The surface this nanobody covers on the HTH dtxR-type domain-containing protein of Streptococcus agalactiae is almost entirely helical. Leucines and tyrosines from near the target's amino terminus form one part, and a later stretch adds acidic side chains beside a hydrophobic patch. All structures and outcomes here are computed predictions, with nothing measured in a laboratory.

Target sequence: MHRSFLEENYLEAIYILQQRNESVRSIDVAEYLSVAKSSVNSAVNKLLTQQYITFEDDKIIRMTAEGEKIAEFVYEKHLYLKKLLCKMGIDETEADEIACLLEHILKEDSFKKIKKFVQDKKII

Starting nanobody: QWQLVESGGGLVQAGGSLRLSCTASGFPVSRNIMGWYRQTAGNEREWVAFILTSGLKLYADSVKGRFTISRDNAKNTVYLQMNSLKPEDTAVYYCAAFPLVNGILIPYWGQGTPVTVSS

Modelled complex:
């Protein structure tokens, strides 16, 4: 099943927030991303349907094992790609933008090949 | 309040051209990734083109060489010049803005402008 960039971005946001806070609700996601709560509610409903998240009591968002796996991988790709692009001399803002677009496109095998090349050449 | 208003869609013969416009209000197009997506009935939206804050342009393979994205910062407007149109380009075209907030891109969408390419 193909996930949209939007769904992966919301999973990533929830994952990051959950690293900082015990309780994450839709309003926290809306504030973190500076988006309308209605947009967050729509995305959260899709993530529920896909079983990437669940709700606890008081509408606290919890990630399922599958949701967390997706979010963690997207976040890892973002951080690694941004660091690599900056090392190559790309401006930090542009590097962040490119990394955000690439993190949803790169398959696991392709990303591992990139990391291996970078490690073998001691680029970062 | 962020708003995106698309215009310029319509009916065109195969081989023809259209220029889509997207005027933004509430934010500068120069400080955000801007893009065009398209959607056919029953399918997910697919990306067509992006323009980054640096001015770097990216295109989907299906449109490369035929479509050009551009922006006019003074008019706060993004364009999609579509040349050599094919019936396969028939879709609703959406302008999108991608504010980067805390390292995450969440799109704002326009309402879309329909494009029909007849053979």
């Amino acid at each position: 099943m193909h996930r949209s960039f939007l769904e992966e971005n919301y999973l990533e946001a929830i994952y990051i927030l959950q690293q900082r806070n015990e309780s994450v609700r839709s309003i926290d996601v809306a504030e973190y991303l500076s988006v309308a709560k209605s947009s967050v509610n729509s995305a959260v409903n899709k993530l529920l349907t896909q079983q990437y998240i669940t709700f606890e009591d008081d509408k606290i968002i919890r990630m399922t094992a599958e949701g967390e796996k997706i979010a963690e991988f997207v976040y890892e790709k973002h951080l690694y790609l941004k660091k690599l692009l900056c090392k190559m001399g790309i401006d930090e803002t542009e590097a962040d933008e490119i990394a955000c677009l690439l993190e949803h496109i790169l398959k696991e095998d392709s990303f591992k090949k990139i990391k291996k090349f970078v490690q073998d050449k001691k680029i970062i | 309040q962020w708003q995106l208003v698309e215009s310029g869609g319509g009916l065109v013969q195969a081989g023809g051209s259209l220029r889509l416009s997207c005027t933004a209000s509430g934010f500068p197009v120069s400080r955000n990734i801007m893009g065009w997506y398209r959607q056919t009935a029953g399918n997910e939206r697919e990306w067509v083109a992006f323009i980054l804050t640096s001015g770097l342009k990216l295109y989907a393979d299906s449109v490369k060489g035929r479509f050009t994205i551009s922006r006019d910062n003074a008019k706060n407007t993004v364009y999609l010049q579509m040349n050599s149109l094919k019936p396969e380009d028939t879709a609703v075209y959406y302008c999108a803005a991608f504010p980067l907030v805390n390292g995450i891109l969440i799109p704002y969408w326009g309402q879309g402008t329909p494009v029909t390419v007849s053979s």

Numbering runs sequentially along each chain, without an antibody scheme, and every substitution is in the binder. At the start, the nanobody's first two binding loops, CDR1 and CDR2, meet the target around Glu94 and Glu97. Its third loop, CDR3, spans the target's Cys100, Asn9 and Leu33. Each round is compared with the parent, the best design so far.

Round 1 changes leucine 105 to serine, and the modelled interface improves. This CDR3 residue keeps its backbone hydrogen bond to the target's Asn9 but stops touching Cys100 and Leu101, while binder Pro107 loses its contact with target Leu6. These losses do not explain the gain. Serine is carried forward.

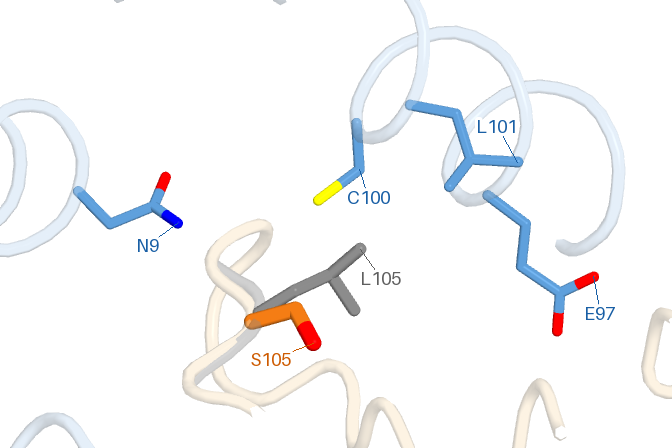
Leucine 105 to serine, with the old side chain gray, the new one orange, and target Asn9, Cys100 and Leu101 blue. In every panel, a dashed line is a polar contact in that particular model; a bond that most other predictions lack is treated as absent in the text.

Round 2 combines leucine 58 to phenylalanine, leucine 100 to aspartate and isoleucine 104 to valine, and is predicted to bind far worse. No reliable pose emerges. The parent's Leu100 lies against target Asp96, Glu97 and Cys100, so aspartate may be repelled, though the other substitutions could share the blame. The parent stays.

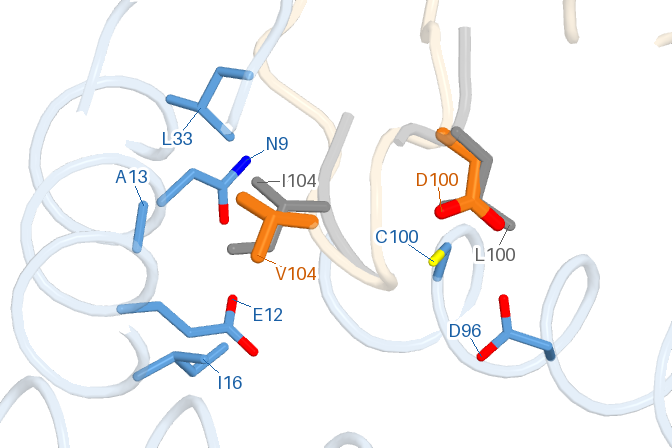
Isoleucine 104 to valine and leucine 100 to aspartate, near target Asn9, Leu33 and Asp96.

Round 3 tries leucine 100 to lysine alone, which is predicted to impair binding. A positive charge might seem suited to the target's Asp96 and Glu97, yet the variant cannot be placed with confidence and is dropped. Nonpolar contact with target Cys100 may matter more here than complementary charge.

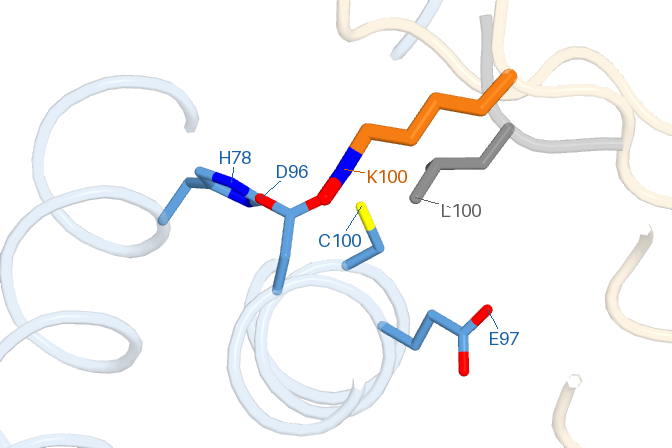
Leucine 100 to lysine, beside target Asp96, Glu97 and Cys100.

In round 4, serine 54 to threonine, leucine 100 to valine and asparagine 102 to proline are together predicted to be very harmful. The parent's Ser54 hydrogen-bonds to target Glu94, and its Asn102 to the backbone of target Tyr32. Proline cannot donate a hydrogen bond and may distort CDR3, but no dependable structure confirms this. None is kept.

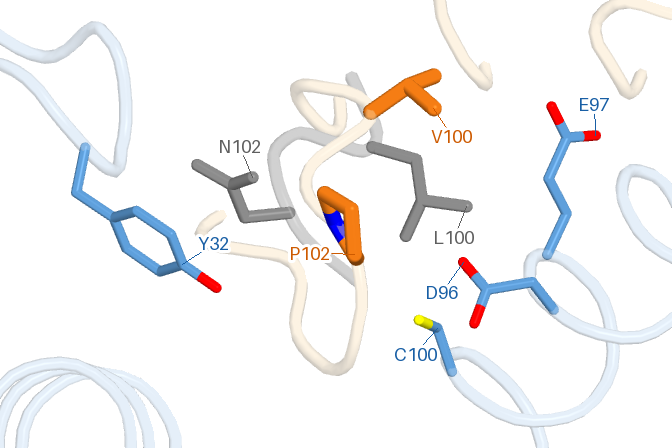
Asparagine 102 to proline and leucine 100 to valine, near target Tyr32 and Cys100.

Round 5 makes valine 101 to threonine, asparagine 102 to histidine and isoleucine 106 to leucine, and the modelled interface deteriorates sharply. The parent's Val101 rests on target Leu33 and Ser34, so threonine may bring a hydroxyl against a partly greasy surface. With the pose unresolved, the cause stays open, and the parent stands.

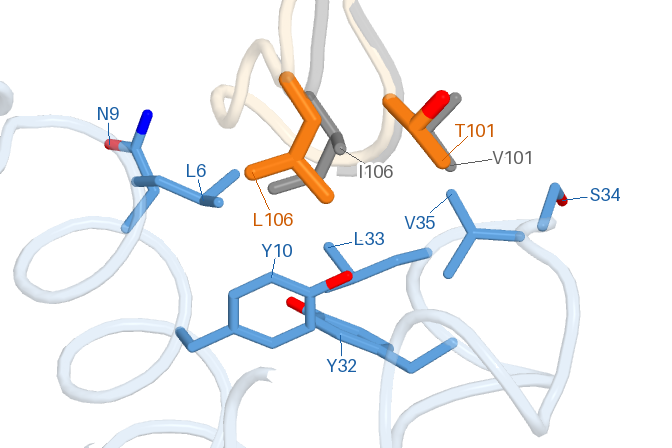
Isoleucine 106 to leucine and valine 101 to threonine, near target Tyr10, Leu33 and Ser34.

Round 6 joins leucine 100 to valine, asparagine 102 to histidine and serine 105 to methionine, and is predicted to bind better. Binder Val100 keeps target Cys100 while withdrawing from Asp96 and Glu97. Binder His102 lies against target Tyr32 without the earlier hydrogen bond. The new Met105 reaches target Cys100 and Leu101, perhaps because its flexible, unbranched chain fits that patch. No single substitution can take the credit, and all three enter the parent.

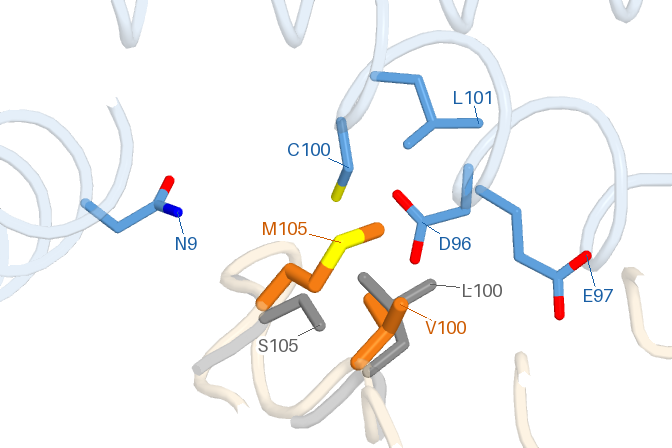
Leucine 100 to valine and serine 105 to methionine, beside target Cys100 and Leu101.

With histidine 102 to leucine, methionine 105 to valine and tyrosine 108 to threonine, round 7 is predicted to bind much worse. The parent's Tyr108 touches target Val35 and hydrogen-bonds to the backbone of Ser34. Shorter side chains at 105 and 108 may not reach their partners, although no trustworthy pose shows this. The set is discarded.

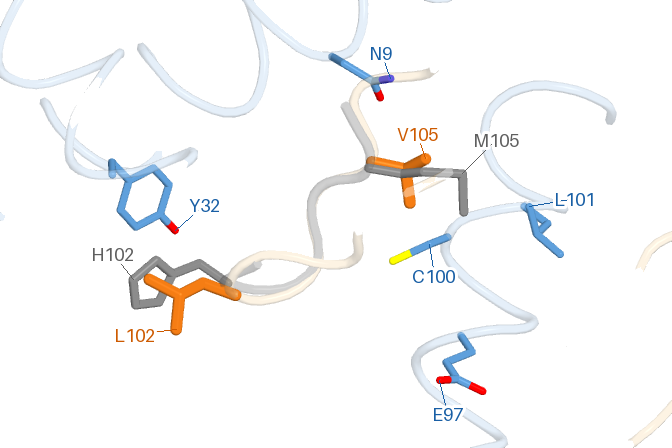
Methionine 105 to valine and histidine 102 to leucine, near target Tyr32, Cys100 and Leu101.

Round 8 brings proline 28 to threonine, isoleucine 33 to valine and isoleucine 106 to leucine, a set predicted to improve binding. In CDR1, position 28 has no lasting target contact either way, and Val33 still meets target Glu97. In CDR3, Leu106 keeps target Tyr10 and Leu33 but trades Leu6 and Val35 for Asn9. Moving the side chain's branch may improve the fit, though that effect is not isolated. This becomes the parent.

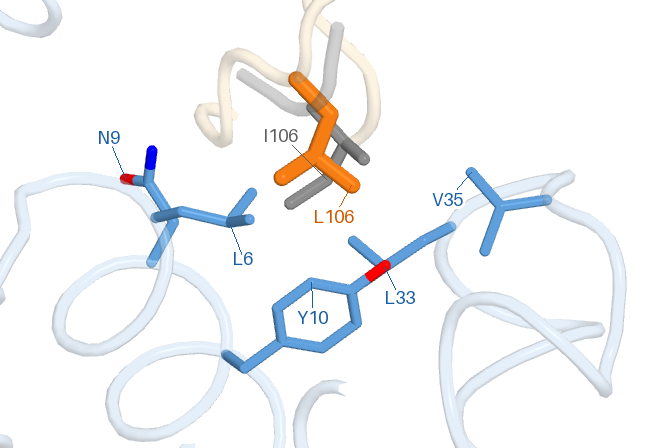
Isoleucine 106 to leucine, among target Leu6, Asn9, Tyr10, Leu33 and Val35.

Round 9 tests glycine 103 to tyrosine, methionine 105 to glutamate and proline 107 to isoleucine, and is predicted to impair binding severely. The parent's Gly103 skims target residues including His78, Asp96 and Cys100, where a ring may not fit. Glutamate would also put charge on a hydrophobic patch. Both are inferences, since the pose is uncertain, and the parent remains.

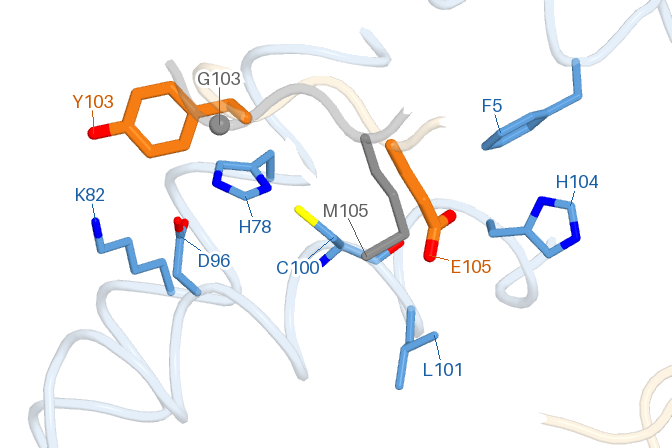
Methionine 105 to glutamate and glycine 103 to tyrosine, near target His78, Asp96 and Cys100.

Round 10 returns valine 100 to leucine, histidine 102 to asparagine and methionine 105 to leucine, and the modelled interface deteriorates greatly. Binder Leu100 meets target Asp96 instead of Cys100. Yet binder Asn102 regains its hydrogen bond to target Tyr32, and position 105 keeps the same partners, so the contacts hardly explain so large a loss. The reversions are dropped.

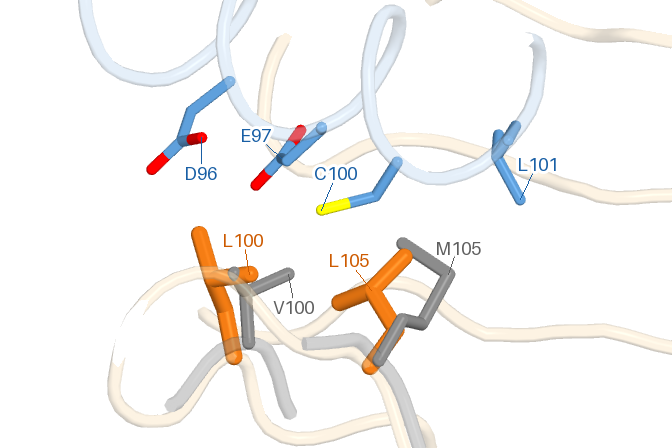
Methionine 105 to leucine and valine 100 to leucine, beside target Asp96, Cys100 and Leu101.

In round 11, leucine 58 to isoleucine, isoleucine 104 to leucine and leucine 106 to phenylalanine are predicted to be very harmful. Position 58 still only grazes target Leu101, position 104 keeps target Asn9, Glu12, Ala13 and Leu33, and the ring at 106 adds target Leu6. Similar contacts may conceal a poorer fit in shape. The parent is unchanged.

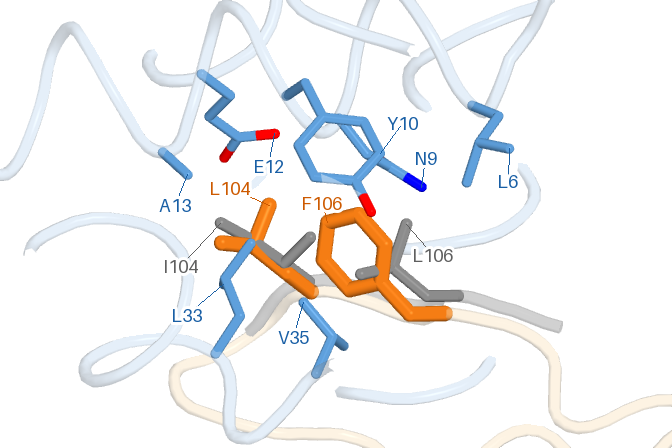
Isoleucine 104 to leucine and leucine 106 to phenylalanine, among target Leu6, Asn9, Tyr10 and Leu33.

Round 12 changes leucine 52 to tyrosine, threonine 53 to isoleucine and isoleucine 104 to leucine, and is predicted to bind far worse. In the parent's CDR2, Thr53 hydrogen-bonds to target Glu97 through both backbone and side chain. Isoleucine lacks the hydroxyl, a plausible cost, but there is no convincing pose in which to check. Nothing carries forward.

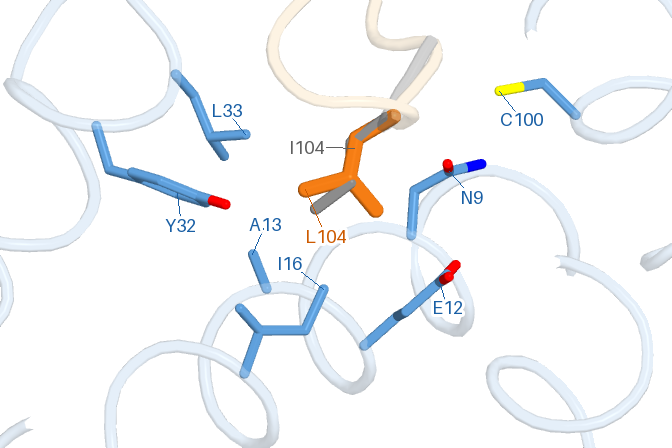
Isoleucine 104 to leucine, among target Asn9, Glu12, Ala13 and Leu33.

Round 13 introduces phenylalanine 50 to asparagine, isoleucine 104 to phenylalanine and methionine 105 to tyrosine, and the modelled interface deteriorates badly. The binder loses the ring that leans on target Leu101, while new rings may crowd CDR3 near target Asn9. Its placement becomes unreliable, and the parent is retained.

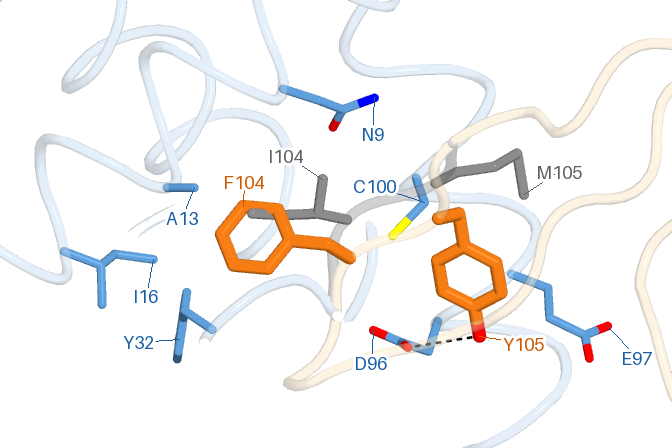
Isoleucine 104 to phenylalanine and methionine 105 to tyrosine, near target Asn9, Ala13 and Cys100.

Valine 100 to leucine, histidine 102 to valine and methionine 105 to glutamine make up round 14, which is predicted to bind much worse. Glutamine has roughly methionine's length, but its polar tip may suit target Cys100 and Leu101 poorly, and valine offers target Tyr32 no ring. No clear pose results, and the set is rejected.

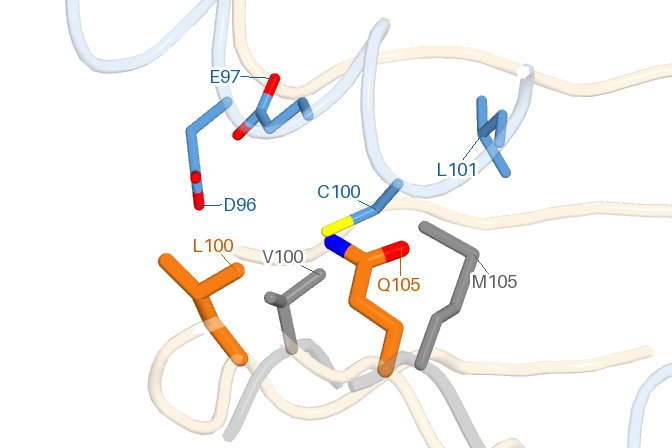
Methionine 105 to glutamine and valine 100 to leucine, beside target Cys100 and Leu101.

Round 15 changes leucine 56 to arginine, which is predicted to be harmless but no real help. Leucine at this CDR2 position only brushes target Glu94 and Ile98, whereas arginine forms a salt bridge with Glu94. The cost of stripping water from both charges may offset their attraction. The parent keeps leucine.

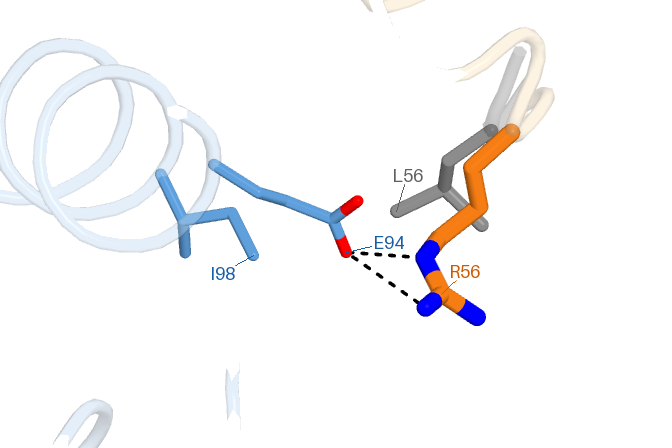
Leucine 56 to arginine, beside target Glu94 and Ile98.

Round 16 combines leucine 52 to threonine, histidine 102 to tryptophan and methionine 105 to histidine, and is predicted to impair binding greatly. Tryptophan adds bulk beside target Tyr32, and histidine offers a rigid, polar ring where methionine covers target Cys100 and Leu101. Either could hurt, but the pose is too doubtful to tell. The parent stays.

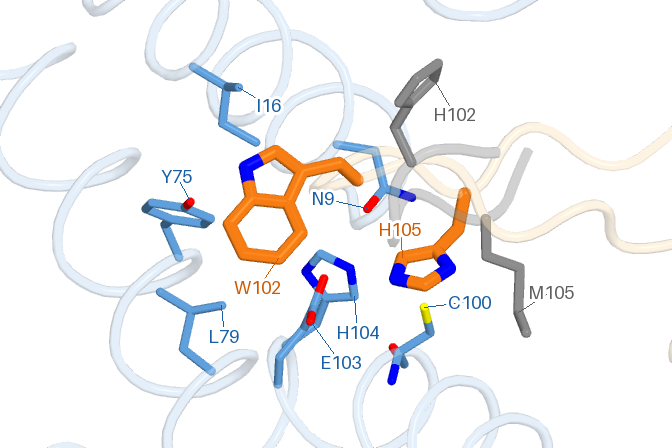
Methionine 105 to histidine and histidine 102 to tryptophan, overlaid on the parent's pose near target Asn9, Ile16 and Cys100.

Round 17 groups leucine 56 to arginine, phenylalanine 98 to leucine and proline 107 to isoleucine, and is predicted to be helpful. Binder Arg56 again pairs with target Glu94, while in CDR3, Leu98 comes just within reach of target Phe5 and Ile107 eases off target Leu6. Binder Leu52 settles onto target Glu94 and Ile98, and binder Val100 onto target Glu97. Since arginine alone changes little, the CDR3 substitutions probably contribute, perhaps by reseating the loop. All three are kept.

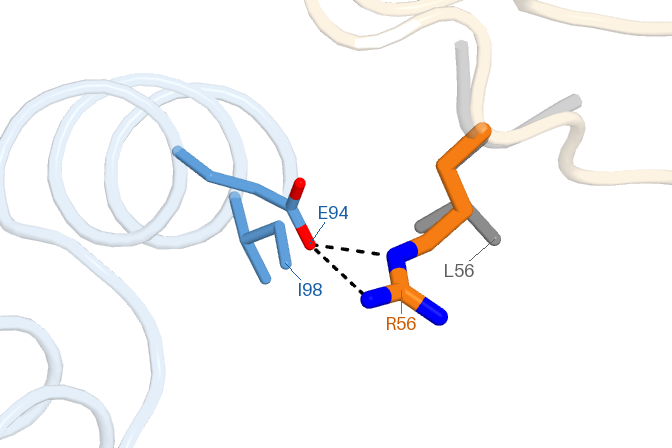
Leucine 56 to arginine, with target Glu94 and Ile98.

Round 18 tries histidine 102 to tryptophan alone, and the modelled interface deteriorates steeply. In this parent, His102 both lies against target Tyr32 and hydrogen-bonds to its backbone. Tryptophan keeps the contact but loses the bond, suggesting that a compact polar group suits this spot better. A new contact between binder Ile104 and target Ile16 does not compensate, and histidine stays.

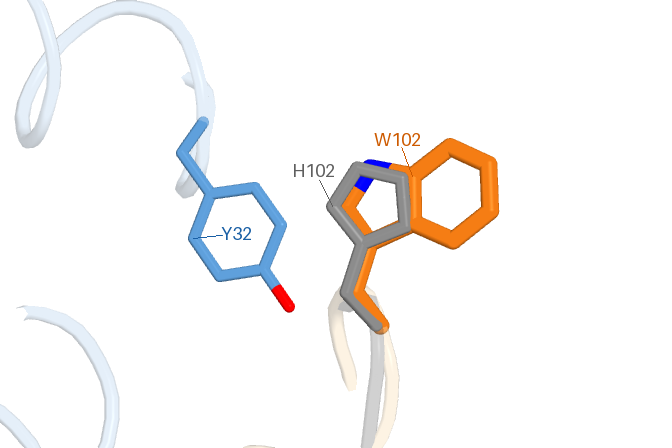
Histidine 102 to tryptophan, beside target Tyr32.

The best design overall comes from round 17. It has a confidently modelled interface and is predicted to bind far better than the starting nanobody.

Final nanobody: QWQLVESGGGLVQAGGSLRLSCTASGFTVSRNVMGWYRQTAGNEREWVAFILTSGRKLYADSVKGRFTISRDNAKNTVYLQMNSLKPEDTAVYYCAALPVVHGIMLIYWGQGTPVTVSS

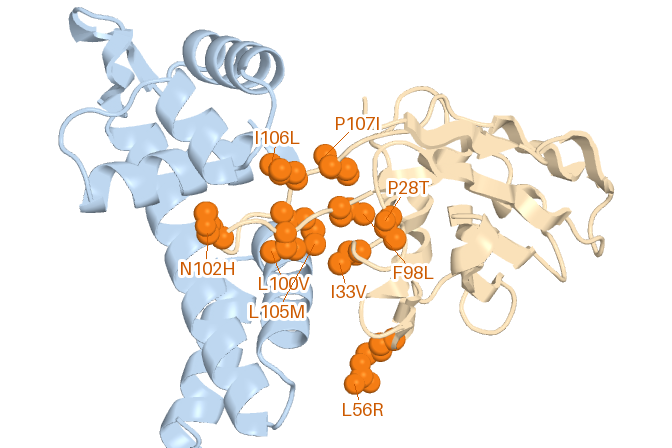
The final complex, with the target pale blue, the binder pale orange and side chains that differ from the start as orange spheres.

Against this target, the predictions favor a CDR3 with moderately sized hydrophobic side chains: Val100 on target Cys100, Val101 on target Leu33, Ile104 among target Asn9, Glu12, Ala13 and Leu33, and Leu106 on target Tyr10 and Leu33. Binder Met105 covers target Phe5, Cys100 and Leu101 while its backbone bonds to Asn9, though serine's advantage over leucine there warns that hydrophobicity alone is not enough. Position 102 is best served by a compact hydrogen-bond donor, such as histidine, facing target Tyr32.

On the acidic side, the favored design bonds Thr53 to target Glu97 and Ser54 to target Glu94, with nonpolar support from its own Val33, Phe50 and Leu52. Its Arg56 salt bridge brings no clear predicted gain alone. The predictions argue most directly against lysine at 100 and tryptophan at 102. Less certainly, because those substitutions come in groups, they disfavor acidic residues at 100 or 105, rings at 103 through 106, and replacing the binder's Thr53 or Ile104.